Side-chain replacements in a minibinder against bacterial bis(5'-nucleosyl)-tetraphosphatase

The starting design was a 94-residue minibinder, modelled with its second helix lying against a bacterial asymmetrical bis(5'-nucleosyl)-tetraphosphatase. All structures and binding outcomes described here were computed rather than measured.

Target sequence: MKVKTLSAGVIVVRRENGEWRYLLLRAYNYWDFPKGIVEPGEDPLQAAIREVKEETGIEDLVFRWGYDYRETPPYGKGKVARYYVAETRTRKVILPVSPELGRPEHDEYRWVSYEEARRLLSPRVVPILDWAHRLITGALKAPPPTTAPQNGDGRSNGSH

Starting binder sequence: GDEDEDDLTIVVRLDPDDPDNIIILLDGPDFTVDQVAEALVRAYRLLGGDAEEVAEIKHLAEHLAENNLYDEDNGVGTITISRAELREAARRAQ

Here is the predicted structure of the unmutated complex.
């Protein structure tokens, strides 16, 4: 299977009133986690961190549950989206203005419950949300914190 | 060209089952963001507007192409977009 484009993002969560909240971004009627294209030669985890910073301003990601990830099945013309999971203490999201559009590329952000995230996200992403929810609520055993993976070798740890 | 025009077909029509929607059909698995953007311009003109392919329309096209608009059944891309969504994108482009 030939993957033409890898995107990498982070399921960013925040603790609120004893519950986990998920950061979703909306462009038009489409909701997703922050993510973007992994550039040639770029480490996917670093791309995911960069994209969160670029799209939301969040810089304090803590990979509390390790560096495991899940990927969508290939879709479109060989696209795959990879998602890591991290916690932030940042509540305020900054949606930067795109010079090309004269407005932010995303129309809004929202911190939502698990149930709301399941309703808003595309079917391709929902299983990845479900995995992340099981991980952060303790239904899956999180690996001990370690140094970040240097390459894509972490895929074997995140596969099913 | 004898076969080139048959490889690429874009059909834009009103959804017969939901008058708030426009259906865009793209024949073939290899359609591009630019082709989606062209289809959106055609869709806006179907609503009586006059628009060009601008950054806003291309931005919408990127999201439509990303979000499950290609269908596996027949190698045909099917995009459904509401009239309201399309008019809003066109408004932002002005």
């Amino acid at each position: 299977m030939k993957v033409k484009t890898l995107s990498a993002g982070v399921i960013v969560v925040r603790r609120e009133n004893g519950e986990w909240r998920y950061l979703l971004l909306r462009a038009y009627n489409y909701w997703d986690f922050p993510k973007g294209i992994v550039e040639p030669g770029e480490d996917p985890l670093q791309a995911a961190i960069r994209e969160v910073k670029e799209e939301t301003g969040i810089e304090d990601l803590v990979f509390r549950w390790g560096y495991d990830y899940r990927e969508t099945p290939p879709y479109g013309k060989g696209k795959v989206a990879r998602y890591y999971v991290a916690e932030t203490r940042t509540r305020k999201v900054i949606l930067p203005v795109s010079p090309e559009l004269g407005r932010p590329e995303h129309d809004e952000y929202r911190w939502v419950s698990y149930e709301e995230a399941r309703r808003l996200l595309s079917p391709r992403v929902v299983p990845i949300l479900d995995w992340a929810h099981r991980l952060i609520t303790g239904a899956l055993k999180a690996p001990p914190p370690t140094t970040a993976p240097q390459n894509g070798d972490g895929r074997s740890n995140g596969s099913h | 060209g004898d076969e080139d025009e048959d490889d690429l077909t874009i059909v834009v029509r009103l959804d017969p089952d939901d008058p708030d929607n426009i259906i865009i059909l793209l024949d073939g698995p290899d359609f591009t963001v630019d082709q989606v953007a062209e289809a959106l311009v055609r869709a806006y003109r179907l609503l009586g507007g006059d628009a060009e392919e601008v950054a806003e329309i291309k931005h919408l096209a990127e999201h439509l192409a990303e979000n499950n608009l290609y269908d596996e059944d027949n190698g045909v891309g099917t995009i459904t977009i509401s009239r309201a969504e399309l008019r809003e994108a066109a408004r932002r482009a002005q």

Along helix 2 of the binder, L60, H63, L64 and N67 covered a largely aromatic patch formed by target A27, Y28 and Y30. On one side, E56 formed a salt bridge with target R103, and H59 lay against target L101 and E105. On the other, E66 reached target K35, Y75 and R124. From helix 3, E85 hydrogen-bonded to target N29, and R92 paired with target D107.

Residues belong to the binder unless marked as the target's. Each design was made from the parent sequence, meaning the best one up to that point.

1. Judged against the parent sequence, the A51V design's predicted hold on the target was firmer. Neither alanine nor valine at this loop position made a lasting target contact. E85 gained packing against target Y30, but the contacts did not reveal how the replacement helped. A51V was carried forward.

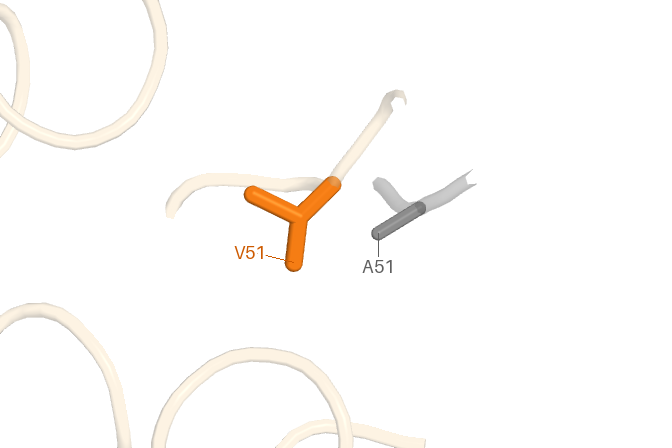
A51V is shown with the old side chain gray and the new one orange; target residues, otherwise blue, are too distant to appear. Only one of the repeated predictions is pictured each time, with dashes for its possible hydrogen bonds; some don't hold up in repeat predictions, and the text doesn't count them.

2. F31L, E72W and R92K together rendered the binder far less potent in predicted binding, and no reliable pose emerged. In the parent, loop residue F31 only grazed target G76 and K77, and E72 had no steady partner. R92 lay against target Y28 and R103 while bridging to target D107. Lysine keeps the charge but lacks arginine's flat guanidinium group, a plausible loss that this design did not isolate.

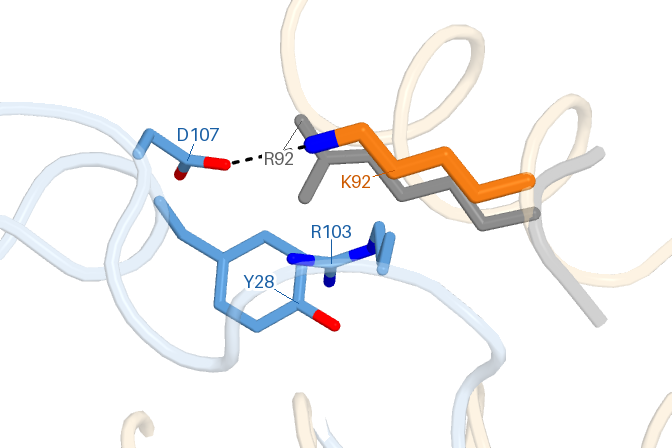
R92K is shown with target Y28, R103 and D107.

3. The binder was changed by D30P, and severe impairment of predicted binding followed. The loop aspartate had rested against target K77, whereas the variant could not be placed with confidence. Proline may have cost a favorable charge or distorted the loop.

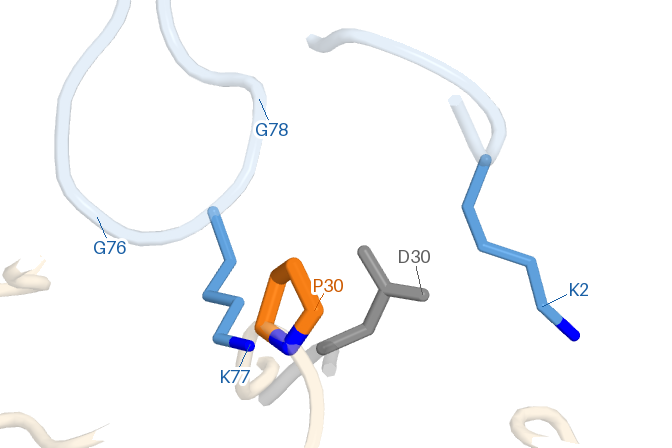
D30P is laid onto the parent's pose beside target K2, G76, K77 and G78.

4. With E56I and R92H, the modelled hold was far looser than the parent's. E56 had hydrogen-bonded to target Y28 and paired with target R103, while R92 had paired with target D107. Isoleucine cannot form a salt bridge, and histidine is short and mostly neutral, so either might explain the lack of a dependable pose.

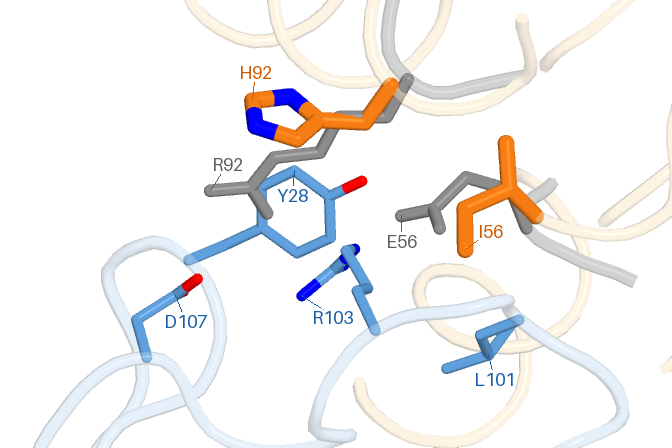
E56I and R92H are laid onto the parent's pose beside target Y28, L101, R103 and D107.

5. H63L and E85I made the design a more potent binder than its parent, as computed. L63 kept the histidine's packing against target A27 and Y30 and added target Y28. I85 gave up the glutamate's hydrogen bond and packing with target Y30 and settled against target Y28 and N29. Nonpolar side chains probably suited this aromatic surface, and both were carried forward.

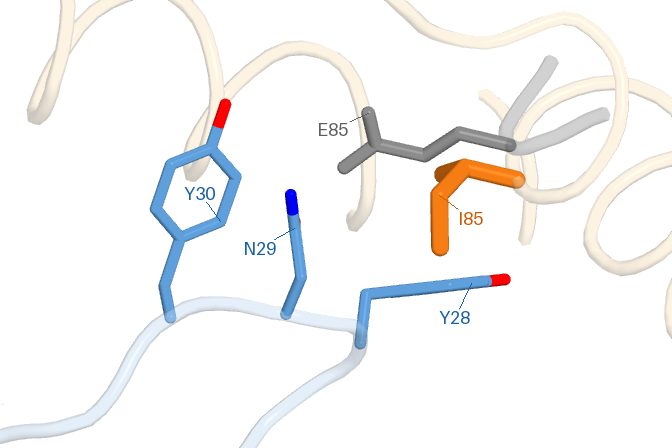
E85I is shown with target Y28, N29 and Y30.

6. The replacements R13Q, A55P and L63H were made, and predicted binding was impaired. Position 13, in the first strand, had no stable target contact either way, and P55 leaned on target E100. Restoring H63 lost that position's contact with target Y28, consistent with a preference for leucine, although proline could also have strained helix 2.

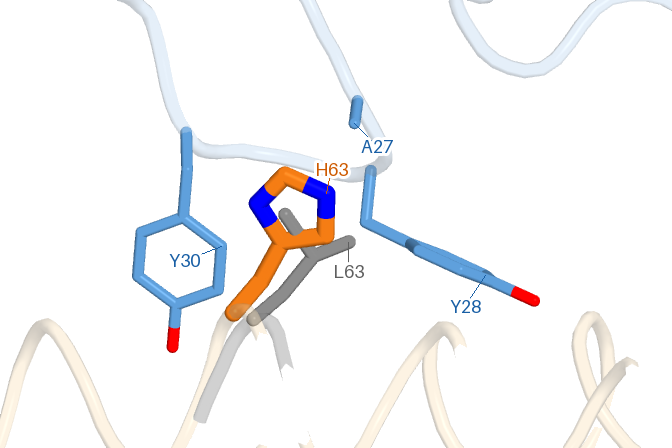
L63H is shown with target A27, Y28 and Y30.

7. Compared with the parent sequence, the design bearing E56L and I85V had a much looser predicted grip. No trustworthy pose was found. Leucine could not reproduce the polar bonds from E56 to target Y28 and R103, and the smaller valine may have covered target Y28 and N29 less well.

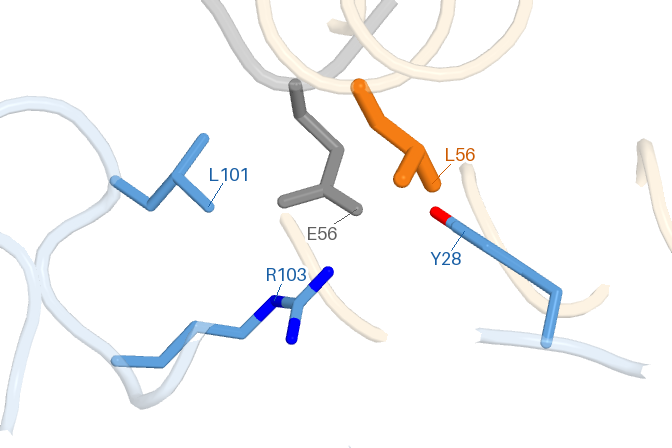
E56L is laid onto the parent's pose beside target Y28, L101 and R103.

8. L60Q, N67Q and R92E left the binder far less potent in the prediction, with its placement uncertain. L60 had touched target Y28, and N67 target Y30. Reversing the charge at position 92 would set a carboxylate near target D107, a likely repulsion, though the other replacements may have contributed.

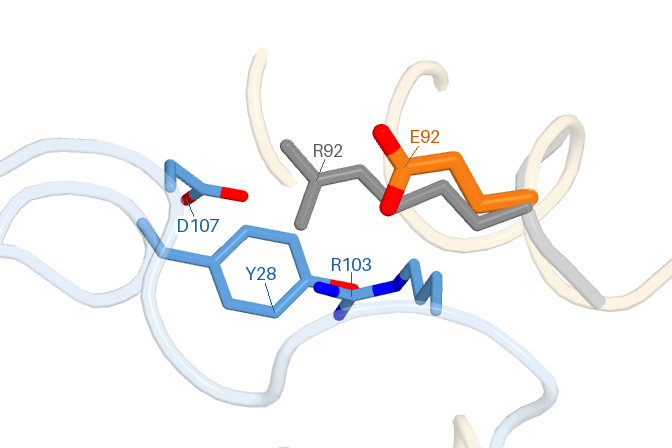
R92E is laid onto the parent's pose beside target Y28, R103 and D107.

9. The binder received L60W alone, and what followed was a large loss of predicted binding. Leucine had fitted against target Y28, but tryptophan yielded no convincing complex. The space between helix 2 and the target's tyrosines was probably too tight for an indole ring.

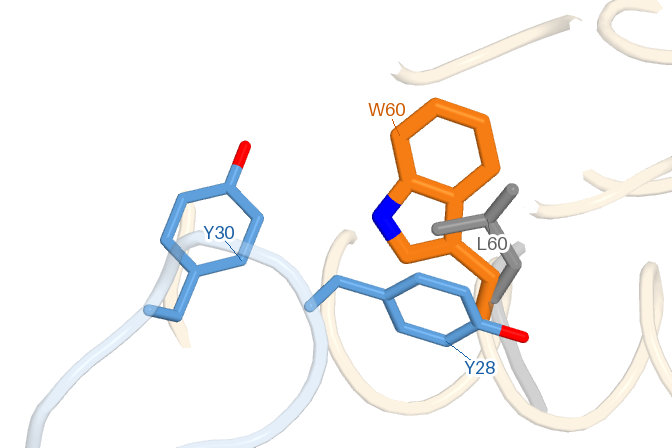
L60W is shown with target Y28 and Y30.

10. The P29K design's computed hold was neither appreciably firmer nor looser than the parent's. The loop proline had only brushed target K77, and lysine found no steady partner, so little seemed at stake there. The parent was retained.

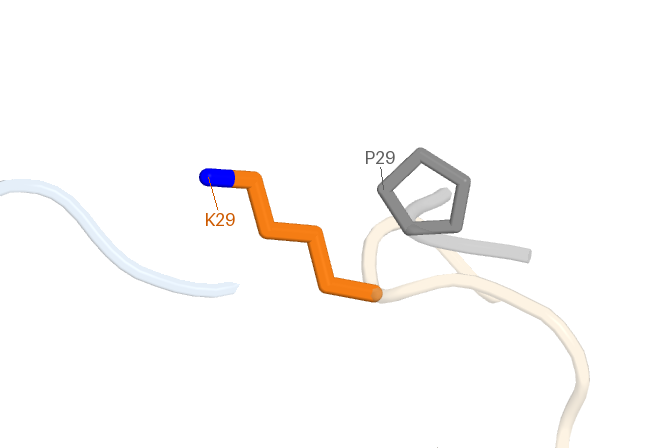
P29K is shown with the parent laid onto the new pose and no target residue near enough to draw.

11. G28A, F31I and E66D rendered the binder more potent in modelled binding. In the loop, position 28 still lacked a steady contact and position 31 still skimmed target K77. The shorter D66 exchanged a salt bridge with target K35 for one with target K79. It lost the hydrogen bond to target Y75 but kept that packing and a backbone hydrogen bond to target R124. Elsewhere, E62 also paired with target K79, L69 bonded backbone to backbone with target G76, and D71 met target K77, while H59 lost its bond to the backbone of target E105. Closer engagement of this lysine-rich stretch may explain the gain, though no replacement was tested alone. All three were carried forward.

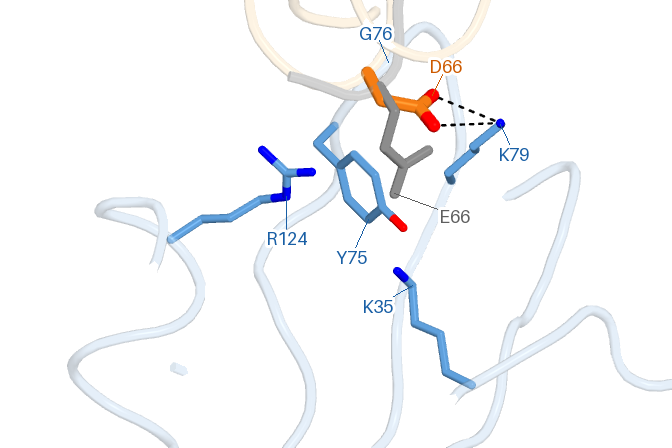
E66D is shown with target K35, Y75, G76, K79 and R124.

12. A65I and L69M were introduced, with essentially no net effect on predicted binding. I65, in helix 2, pressed more fully against target G76, but M69 lost the backbone bond to that glycine, and D71 lost its packing against target K77. Gain and loss may have cancelled, and neither replacement was kept.

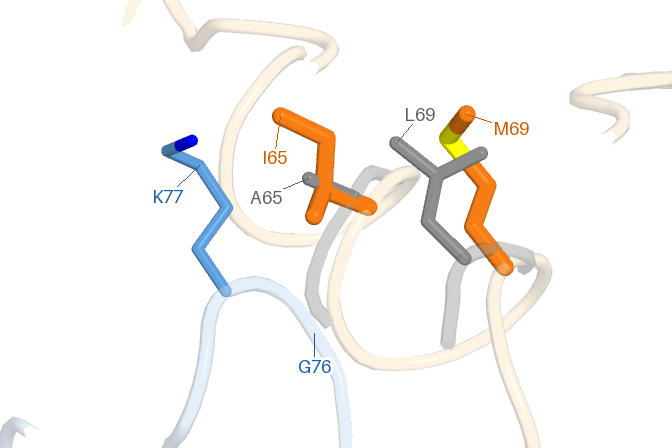
A65I and L69M are shown with target G76 and K77.

13. Set against the parent sequence, the N67H design was predicted to hold about as firmly. Histidine stayed on target Y30, added target D32, and hydrogen-bonded to target S122 instead of R124. Loop residues 28, 30 and 31 gained contacts, while E62 lost its salt bridge and D66 its packing. The trade appeared even, and N67 remained.

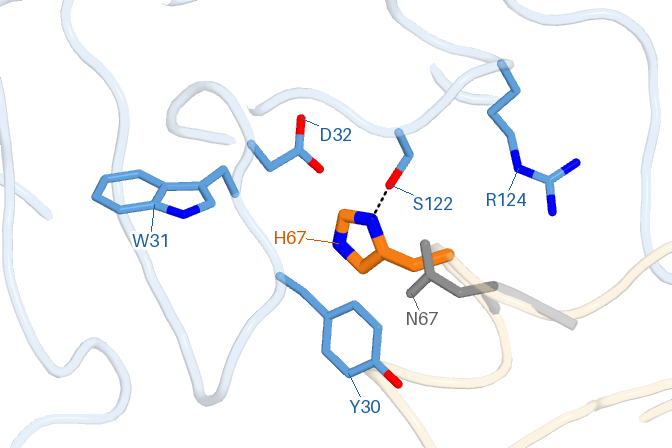
N67H is shown with target Y30, W31, D32, S122 and R124.

14. L69M and D71E lowered the binder's expected potency. E71 gained a salt bridge with target K77, but M69 again lacked the backbone bond to target G76. Despite new contacts elsewhere, E62 lost its bridge to target K79, and D66 its packing against target Y75 and K79. The longer loop side chains may have shifted this edge of the interface.

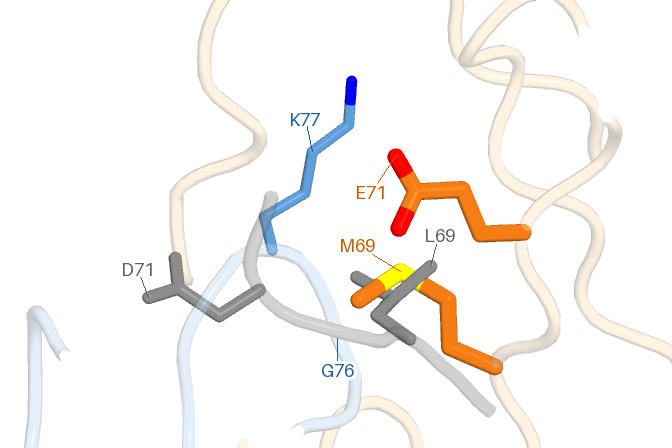
L69M and D71E are shown with target G76 and K77, the parent laid onto the new pose.

15. The binder was altered by L64Q, and predicted binding stayed about level. Glutamine preserved the packing against target Y30 and added a hydrogen bond to it, which perhaps just repaid the cost of shielding an amide from water. L64 was retained.

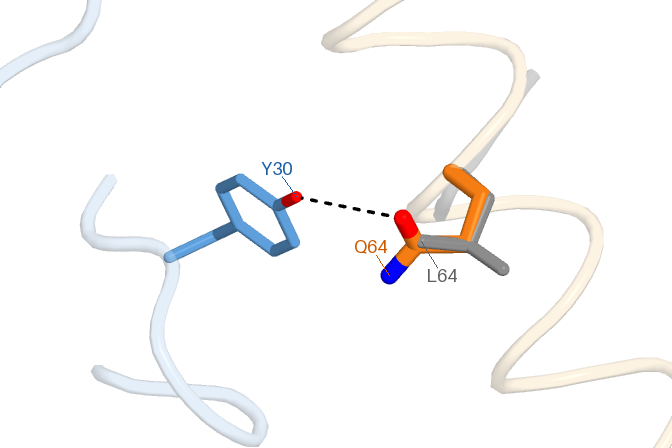
L64Q is shown with target Y30.

16. With E56D and L63M, the computed hold was looser than the parent's. D56 still paired with target R103, and M63 still covered target A27 and Y30, but both lost target Y28. E62 also lost its salt bridge and D66 its packing. New contacts, including E88 with target Y28 and D66 with target K35, apparently did not compensate.

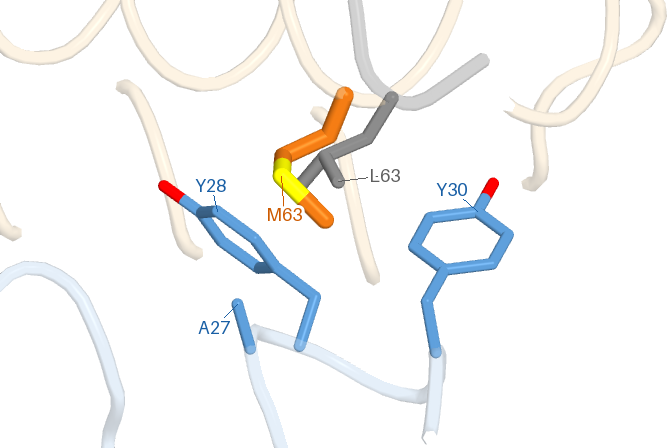
L63M is shown with target A27, Y28 and Y30.

The best design overall was design 11, which carried G28A, F31I, A51V, H63L, E66D and E85I. Its interface was modelled with confidence, and its predicted binding was far better than that of the starting design.

Final binder sequence: GDEDEDDLTIVVRLDPDDPDNIIILLDAPDITVDQVAEALVRAYRLLGGDVEEVAEIKHLAELLADNNLYDEDNGVGTITISRAILREAARRAQ

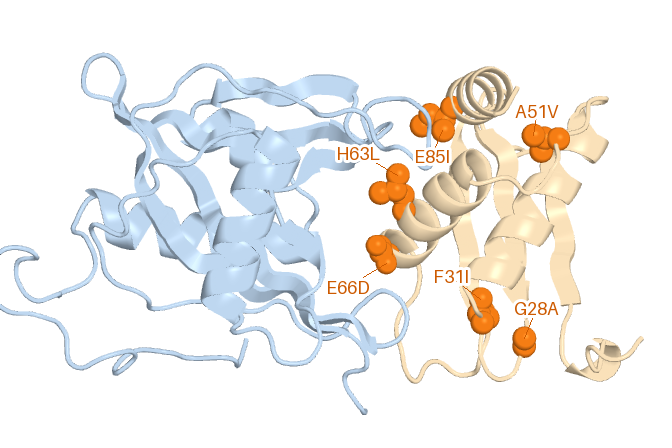
The final complex is shown with the target pale blue, the binder pale orange and the side chains that differ from the start as orange spheres.

The predictions favored a center of medium-sized nonpolar side chains, L60, L63 and I85, around target Y28 and its neighbors. Beside target Y30 there was more freedom, with glutamine tolerated at position 64 and histidine at 67. Complementary charges were favored at the rim: E56 for target R103, R92 for target D107, E62 and D66 for target K79, and D30 for target K77. Valine was preferred to alanine at position 51, for no evident structural reason.

The clearest choices to avoid were tryptophan at position 60 and proline at 30. Every design that replaced E56 or R92 also lost predicted binding, although each carried other changes as well. On that evidence, the predictions favored keeping both of these long, charged side chains, each of which reached target Y28 as well as its salt-bridge partner.